# Mutating a minibinder against a sigma factor

The target is a sigma-70 family RNA polymerase sigma factor from Lachnospiraceae, possibly a single domain of it.

Target sequence: MGNNKEIQRQQYNRTVTMLKQYRDAQFFIQHTTDEESRQRTEAAVQHITAALEEIQRRRQQAEREEEYTALHMYYMQGYTYEQIEKELNTGKDTPRRWITAAVKELAVMVYGIE

Starting binder sequence: SSEEIKKKLQKAAKKYDKATEEFLEALEKAEEVKKKLKEGEEVDEEDKKELKKELFKRSDEWGEAGEEFFKWREKYEEENQ

A model of the two together, with the target as the first chain:
């Protein structure tokens, strides 16, 4: 019997890695001269982009847009949690909680086959 | 040496492109299954399990290949500024 908590942890950890590679892959797209390699990387990136846009849409609809902003600042722009706390005027640990929750949701979108 | 770094970068770039291709294929398979499930279609439980295993595997390989590729790209740029 599968351990649901373990499966969720595995999905979460891989989503963190995916977000790191997503940023790096966008750099590859901008600088590669191999058209086939660029097109394959663009297609993979587009799948991830679509999932991120849905996370953003859900946050906007719930009037929680700052949670997506925190995710983007952390993973795409390289801000630390402290910097995000200051920039978004949040309490301590709030960006970590927002980002963790968003990544868990993204993990279900990308890796969740239920 | 610069020649050795270039050789490793070229090898890493080829591995990265292959890993990207395989990850994209797994993502596309996963999207097709998710679409069937969203539409209420039943999908064999063993097929879902195997696809999740494949998706995890390709995701891991993509992450590893990316780390290697970007490490060697940085080294190459330092050597050839």
């Amino acid at each position: 019997m599968g351990n649901n908590k373990e499966i969720q942890r595995q999905q979460y950890n891989r989503t963190v890695t995916m977000l790191k590679q997503y940023r790096d892959a966008q750099f590859f797209i901008q600088h590669t001269t191999d058209e086939e390699s660029r097109q394959r990387t663009e297609a993979a990136v587009q799948h991830i982009t679509a999932a991120l846009e849905e996370i953003q849409r859900r946050r906007q609809q719930a009037e929680r847009e700052e949670e997506y902003t925190a995710l983007h600042m952390y993973y795409m722009q390289g801000y630390t949690y402290e910097q995000i706390e200051k920039e978004l005027n949040t309490g301590k640990d709030t960006p970590r909680r927002w980002i963790t929750a968003a990544v868990k949701e993204l993990a279900v979108m990308v890796y969740g086959i239920e | 040496s610069s020649e050795e770094i270039k050789k490793k970068l070229q090898k890493a770039a080829k591995k990265y492109d292959k890993a990207t291709e395989e990850f994209l294929e797994a993502l596309e398979k996963a999207e097709e299954v998710k679409k069937k499930l969203k539409e209420g279609e039943e999908v064999d439980e063993e097929d879902k399990k195997e696809l999740k295993k494949e998706l995890f595997k390709r995701s891991d390989e993509w992450g590893e290949a990316g780390e290697e590729f970007f490490k060697w790209r940085e080294k190459y740029e330092e050597e050839n500024q």

Every structure here, and every gain, loss or neutral effect, is a computational estimate rather than a measurement.

## The binder's first helix and W62

Q: Does K34I+W62L+G63N strengthen the binder's hold on the target?

A: No, predicted binding is far weaker, and the starting design remains the current lead. Binder K34 hydrogen-bonds to the backbone of target M109 and V110, W62 lies against target M18, Q21, A25 and I48, and G63 grazes target T17 and Q21. The mutant cannot be placed reliably. Lost hydrogen bonds, a smaller hydrophobic anchor or crowding at 63 could each contribute.

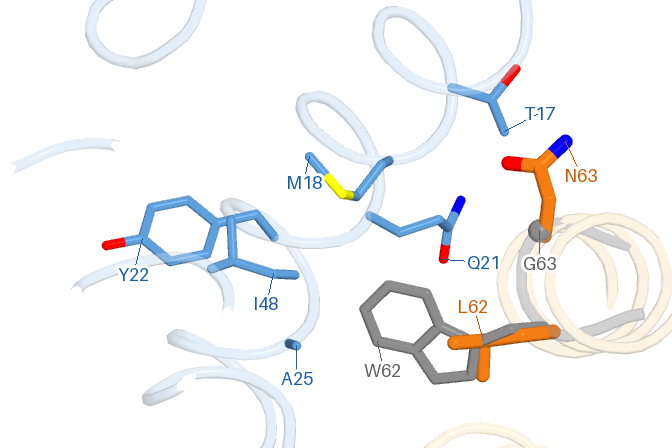
W62L and G63N, overlaid on the starting pose near target M18, Q21, A25 and I48, with old side chains gray, new ones orange and target residues blue. Only one of the repeated predictions is pictured each time, with dashes for its possible hydrogen bonds; the discussion ignores those that don't recur across predictions.

Q: Does D17G leave binding intact?

A: No, it impairs predicted binding. On the first helix, D17 hydrogen-bonds to target S37 and forms a salt bridge with target R40. Glycine can do neither and also favors helices less. Binder E21 picks up a bridge to that arginine, apparently without making up the loss.

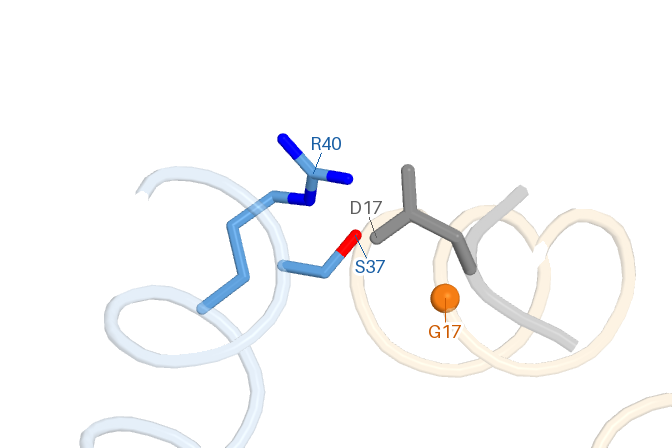
D17G beside target S37 and R40.

Q: If L27R were made, would binding suffer?

A: Yes, it is expected to. Leucine rests against target H47. Arginine keeps that contact and reaches target V110, hydrogen-bonding to its backbone, but binder K34 loses its own bond there. The mutant may simply trade hydrogen bonds while paying to shield a charge from water.

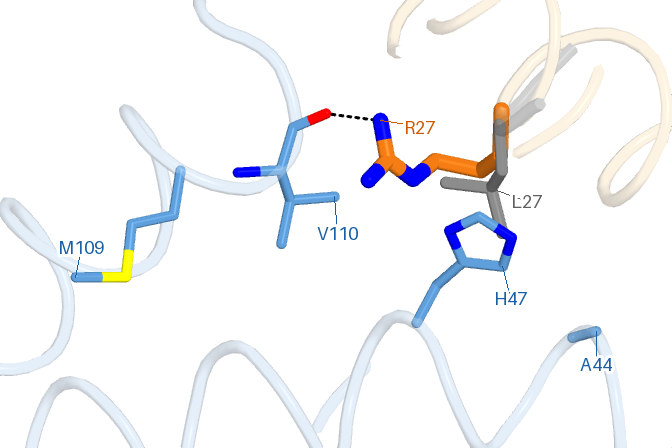
L27R with target H47, M109 and V110.

Q: How is binding affected by Y16F+D17E+W62F?

A: Very negatively, in the prediction. Binder residue 16 shifts from target F28 to A25. E17 keeps the hydrogen bond to target S37, but loses the bridge to R40 and approaches the like-charged D34. F62 retains only target Q21, giving up tryptophan's hydrophobic partners. No single mutation can be blamed.

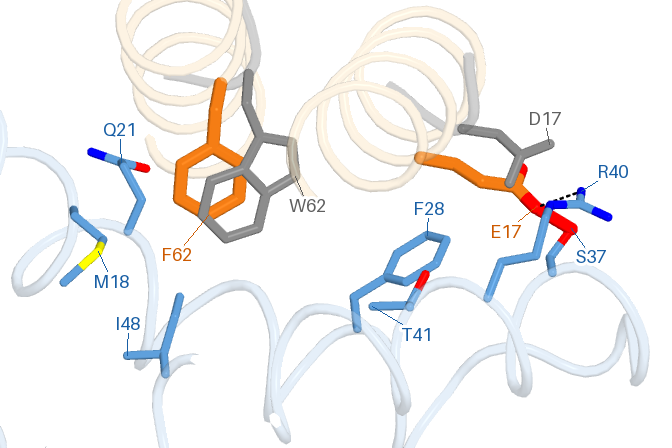
D17E and W62F among target M18, Q21, F28, S37, R40 and I48.

Q: Does A13E tighten the binder's grip?

A: Yes, predicted binding strengthens, and this mutant becomes the current lead. Alanine has no steady partner, and glutamate only brushes target F28 and T32. Binder F70 also gains contact with target F28, but these small changes do not clearly explain the gain.

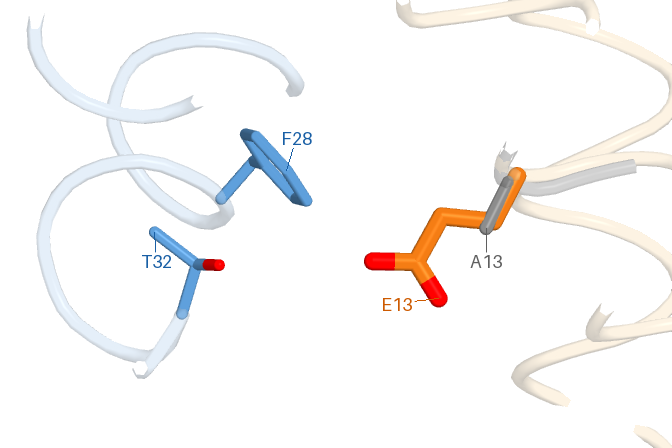
A13E near target F28 and T32.

Q: Does binding survive T20A?

A: It is predicted to be badly impaired. T20 sits against target T41, whereas alanine just grazes target A44. Binder Y16 also loses target F28, and W62 loses target A25. Threonine probably fills a space that helps seat both helices.

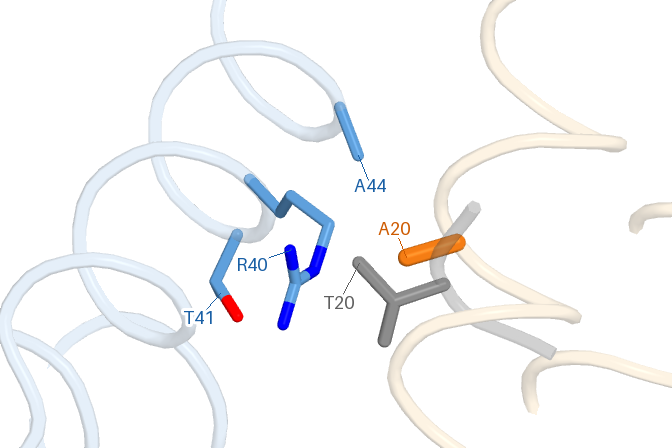
T20A facing target R40, T41 and A44.

## The binder's second helix, around target R14 and Q21

Q: Would binding suffer with D60E?

A: Yes, modelled binding drops. Aspartate and glutamate both touch target R14 and form a salt bridge with it, so the contacts do not explain the loss. The longer, more flexible side chain may cost more to hold in place.

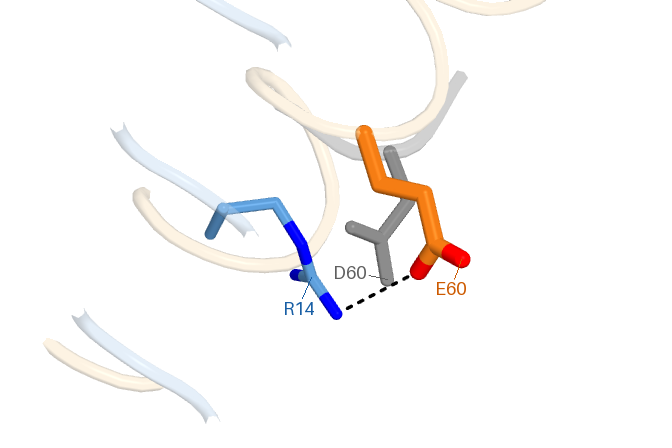
D60E beside target R14.

Q: What does F56L do to binding?

A: It weakens predicted binding greatly. F56 nestles among target Q10, Q11, R14 and Y111, and leucine no longer reaches Q10. A flat ring may cover this patch better than a branched chain, at least in the current lead.

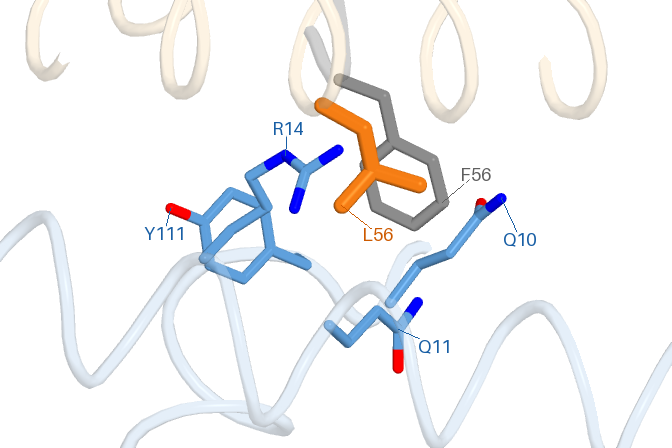
F56L among target Q10, Q11, R14 and Y111.

Q: Does G66S strengthen binding?

A: No, predicted binding stays roughly where it was, so the current lead keeps glycine. Serine turns a glancing touch on target Q21 into a hydrogen bond, while binder E13 replaces F70 against target F28. A new hydrogen bond may gain little when both partners must give up water.

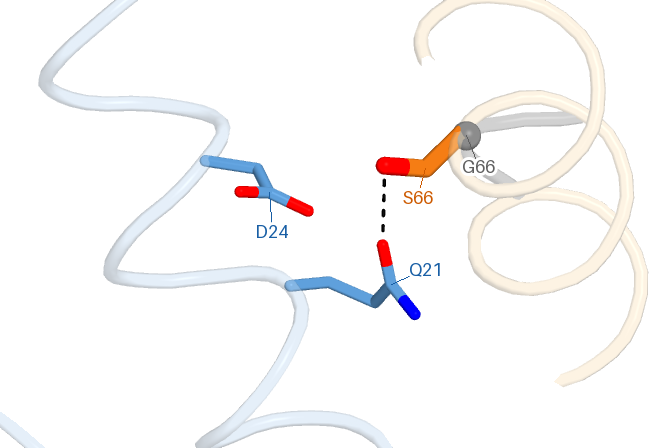
G66S near target Q21 and D24.

Q: Does T20A+K29E+F56L leave binding intact?

A: No, computed binding falls sharply. A20 makes only faint contact with target T41 and A44, and binder residue 29 has no steady partner with either charge. L56 keeps phenylalanine's partners this time. T20A and F56L were each damaging alone, so the result says little about K29E.

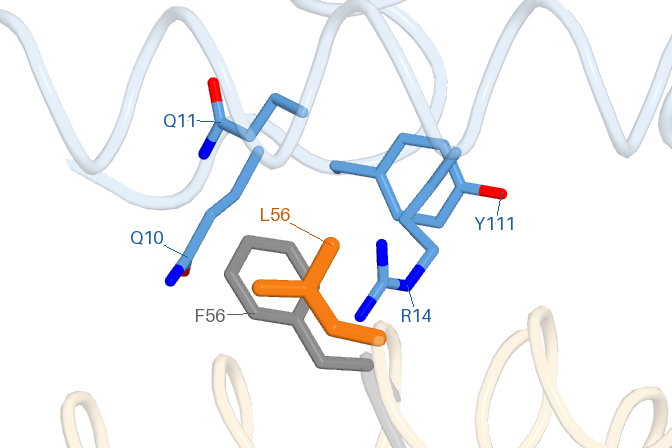
F56L, from the triple mutant, with target Q10, Q11, R14 and Y111.

Q: If D60A were made, would binding suffer?

A: Yes, the model has it weakening. Alanine still touches target R14 but cannot form the salt bridge. Taken with D60E, this suggests that both a polar partner for the arginine and its reach matter.

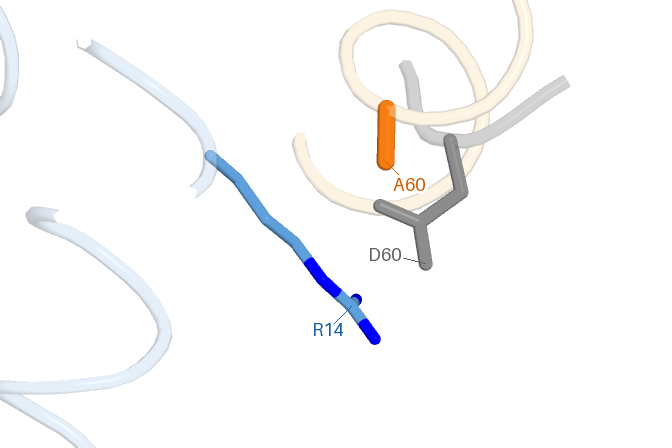
D60A beside target R14.

## Side chains facing target R40, H47, Y111 and I113

Q: How is binding affected by K18Q+L24V+F69L?

A: Hardly at all, by prediction, and the mutations are not kept. Binder residue 18 has no steady partner before or after. V24 still meets target A43 and A44, L69 still meets target F28, and binder E28 gains a hydrogen bond to target H47. Smaller hydrophobic side chains seem adequate in this combination.

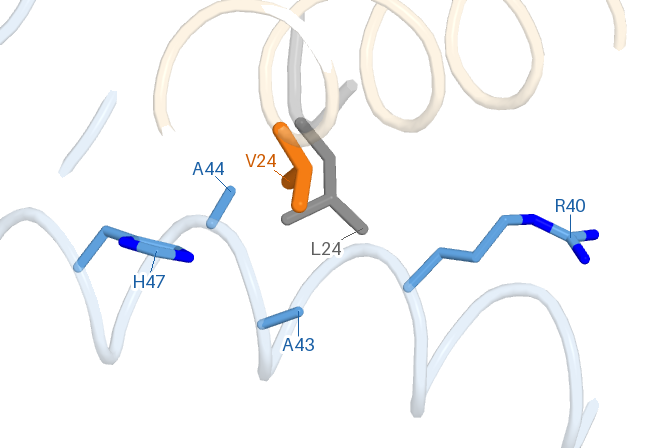
L24V facing target A43 and A44, with R40 and H47 nearby.

Q: Does E21L+L27F+S59T strengthen the binder's hold?

A: Yes, predicted binding improves, and all three join A13E in the current lead. L21 lies against target R40, as glutamate did. F27 spans target H47 and V110 without bringing a charge. T59 keeps serine's hydrogen bond to target Y111 and adds contact with target R14 and T17. Elsewhere, binder F23 meets target M18 and I48, and binder E28 bonds to target H47. Fuller nonpolar packing is a plausible cause, though no mutation earns the credit alone.

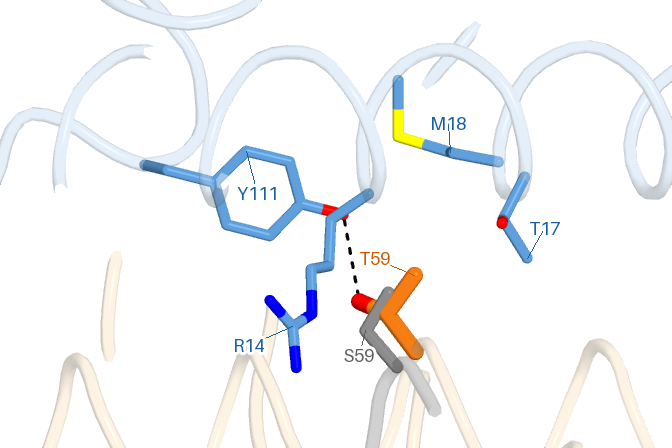
S59T among target R14, T17, M18 and Y111.

Q: Is binding preserved by L51F?

A: Yes, predicted binding is essentially untouched, and leucine stays. L51, on the second helix, rests on target I113, which phenylalanine only skims. This contact near the target's tail seems to matter little.

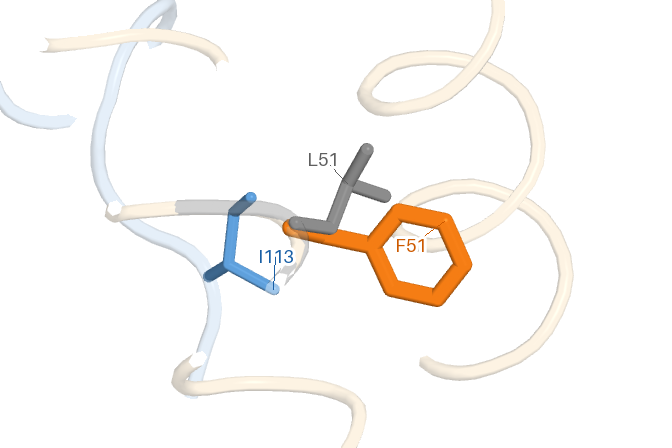
L51F near target I113.

## The patches around target F28, R14 and A44

Q: Would Y16M+L21Y+R73P cost any binding?

A: Yes, binding is expected to suffer. M16 keeps contact with target F28, and Y21 with target R40. P73, however, loses arginine's contact with target F27, and proline tends to disrupt a helix. That makes it a likely suspect, though it is not tested alone.

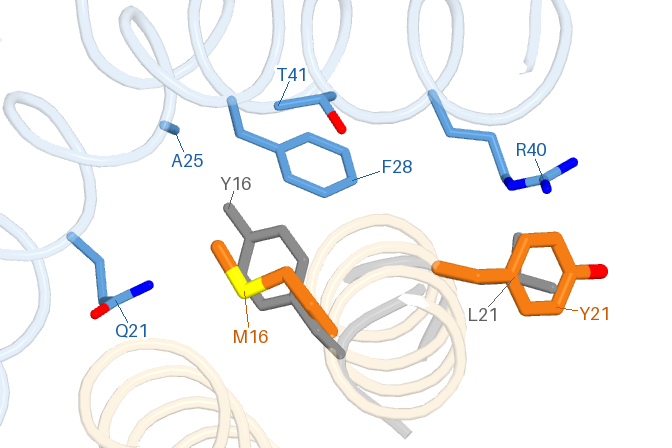
Y16M and L21Y near target A25, F28, R40 and T41.

Q: How does binding respond to Y16W?

A: It doesn't, really, in the model, and tyrosine stays. Tryptophan keeps target F28, adds A25 and hydrogen-bonds to Q21. Meanwhile binder W62 loses target A25, and binder F23 and F70 each lose a contact. The larger ring seems to gain at its neighbors' expense.

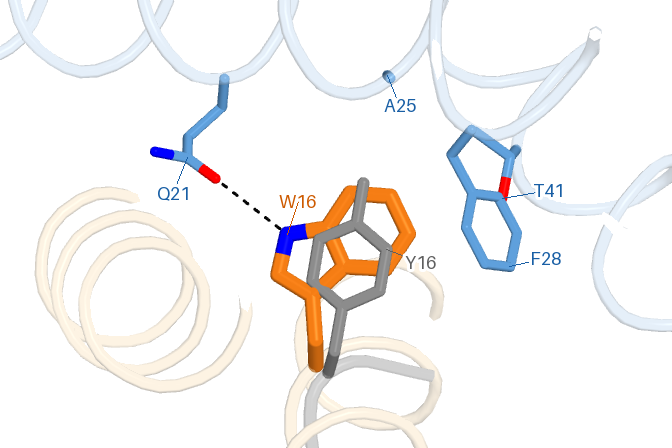
Y16W with target Q21, A25 and F28.

Q: Does F56L strengthen binding in the current lead?

A: No, predicted binding stays about level, and F56 is retained. Leucine again misses target Q10, but its backbone now hydrogen-bonds to target R14. Binder D60 loses its salt bridge, while T59 gains target M18. The same mutation was very costly earlier, so the added mutations, perhaps nearby T59, may reduce dependence on the ring.

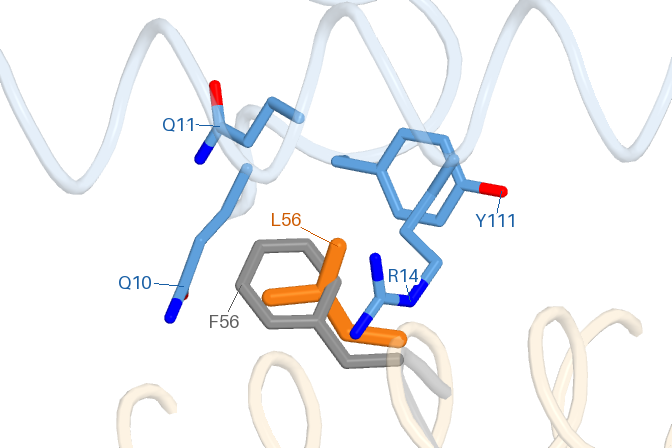
F56L in the current lead, among target Q10, Q11, R14 and Y111.

Q: Does E13Y+L21F+D60T leave binding intact?

A: Yes, computed binding is much the same, and the current lead stands. Y13 lies against target F28 and hydrogen-bonds to target D34, while F21 stays on target R40. T60 replaces the salt bridge to target R14 with a hydrogen bond. A short polar group may suffice there, or the other mutations may mask a loss.

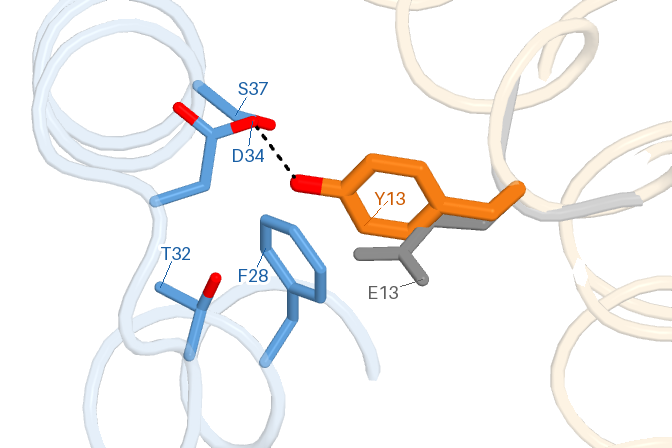
E13Y near target F28, T32, D34 and S37.

Q: If D17F+L24M+A30S were made, would binding suffer?

A: Yes, predicted binding declines. F17 abandons target S37 and R40 for F28, I29, T32 and T41, and binder Y16 loses target F28. M24 leaves target A43, keeps A44 and reaches V45 and I48. S30 only brushes target V110 and I113. Losing aspartate's polar contacts would fit the D17G result, but the effects cannot be separated.

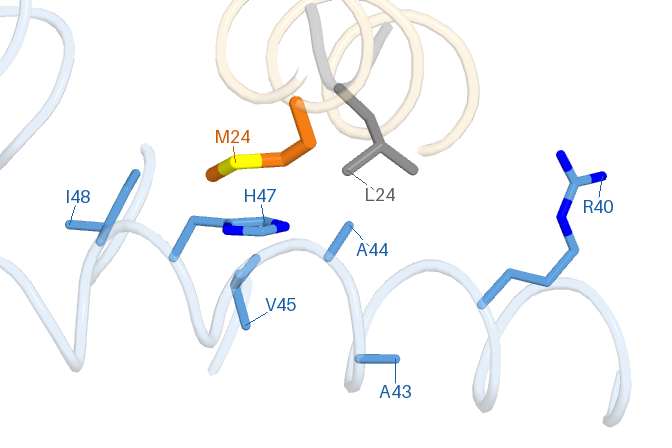
L24M among target A43, A44, V45 and I48.

## The whole interface

The best design carries A13E+E21L+L27F+S59T. It is predicted to bind far better than the start, with a confidently modelled interface.

Final binder sequence: SSEEIKKKLQKAEKKYDKATLEFLEAFEKAEEVKKKLKEGEEVDEEDKKELKKELFKRTDEWGEAGEEFFKWREKYEEENQ

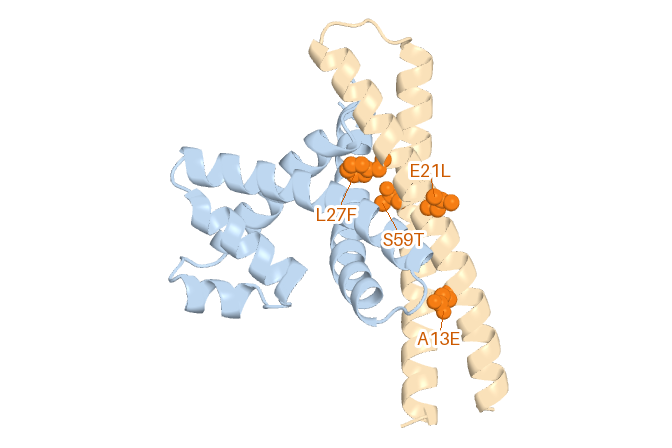
The final complex, with the target pale blue, the binder pale orange and the mutated side chains as orange spheres.

On the binder's first helix, the predictions favor D17 for target S37 and R40, and T20 against target T41. Glutamate is preferred to alanine at 13, for unclear reasons. L21 and F27 suit target R40 and H47, with the caveat that they arrive together with T59.

On the second helix, they favor T59 against target Y111 and a short polar residue at 60, with aspartate the safest partner for target R14. F56 is the safer choice, since leucine is tolerated only in the final background. W62 seems worth keeping over target Q21, A25 and I48, although it is changed only in combinations.

The predictions argue against glycine at 17, alanine at 20, arginine at 27, and alanine or glutamate at 60, and more tentatively against proline at 73. Extra bulk at 16 or 51 and a hydrogen bond from 66 bring no predicted gain. Overall, they favor close nonpolar packing that leaves the binder's short polar contacts in place.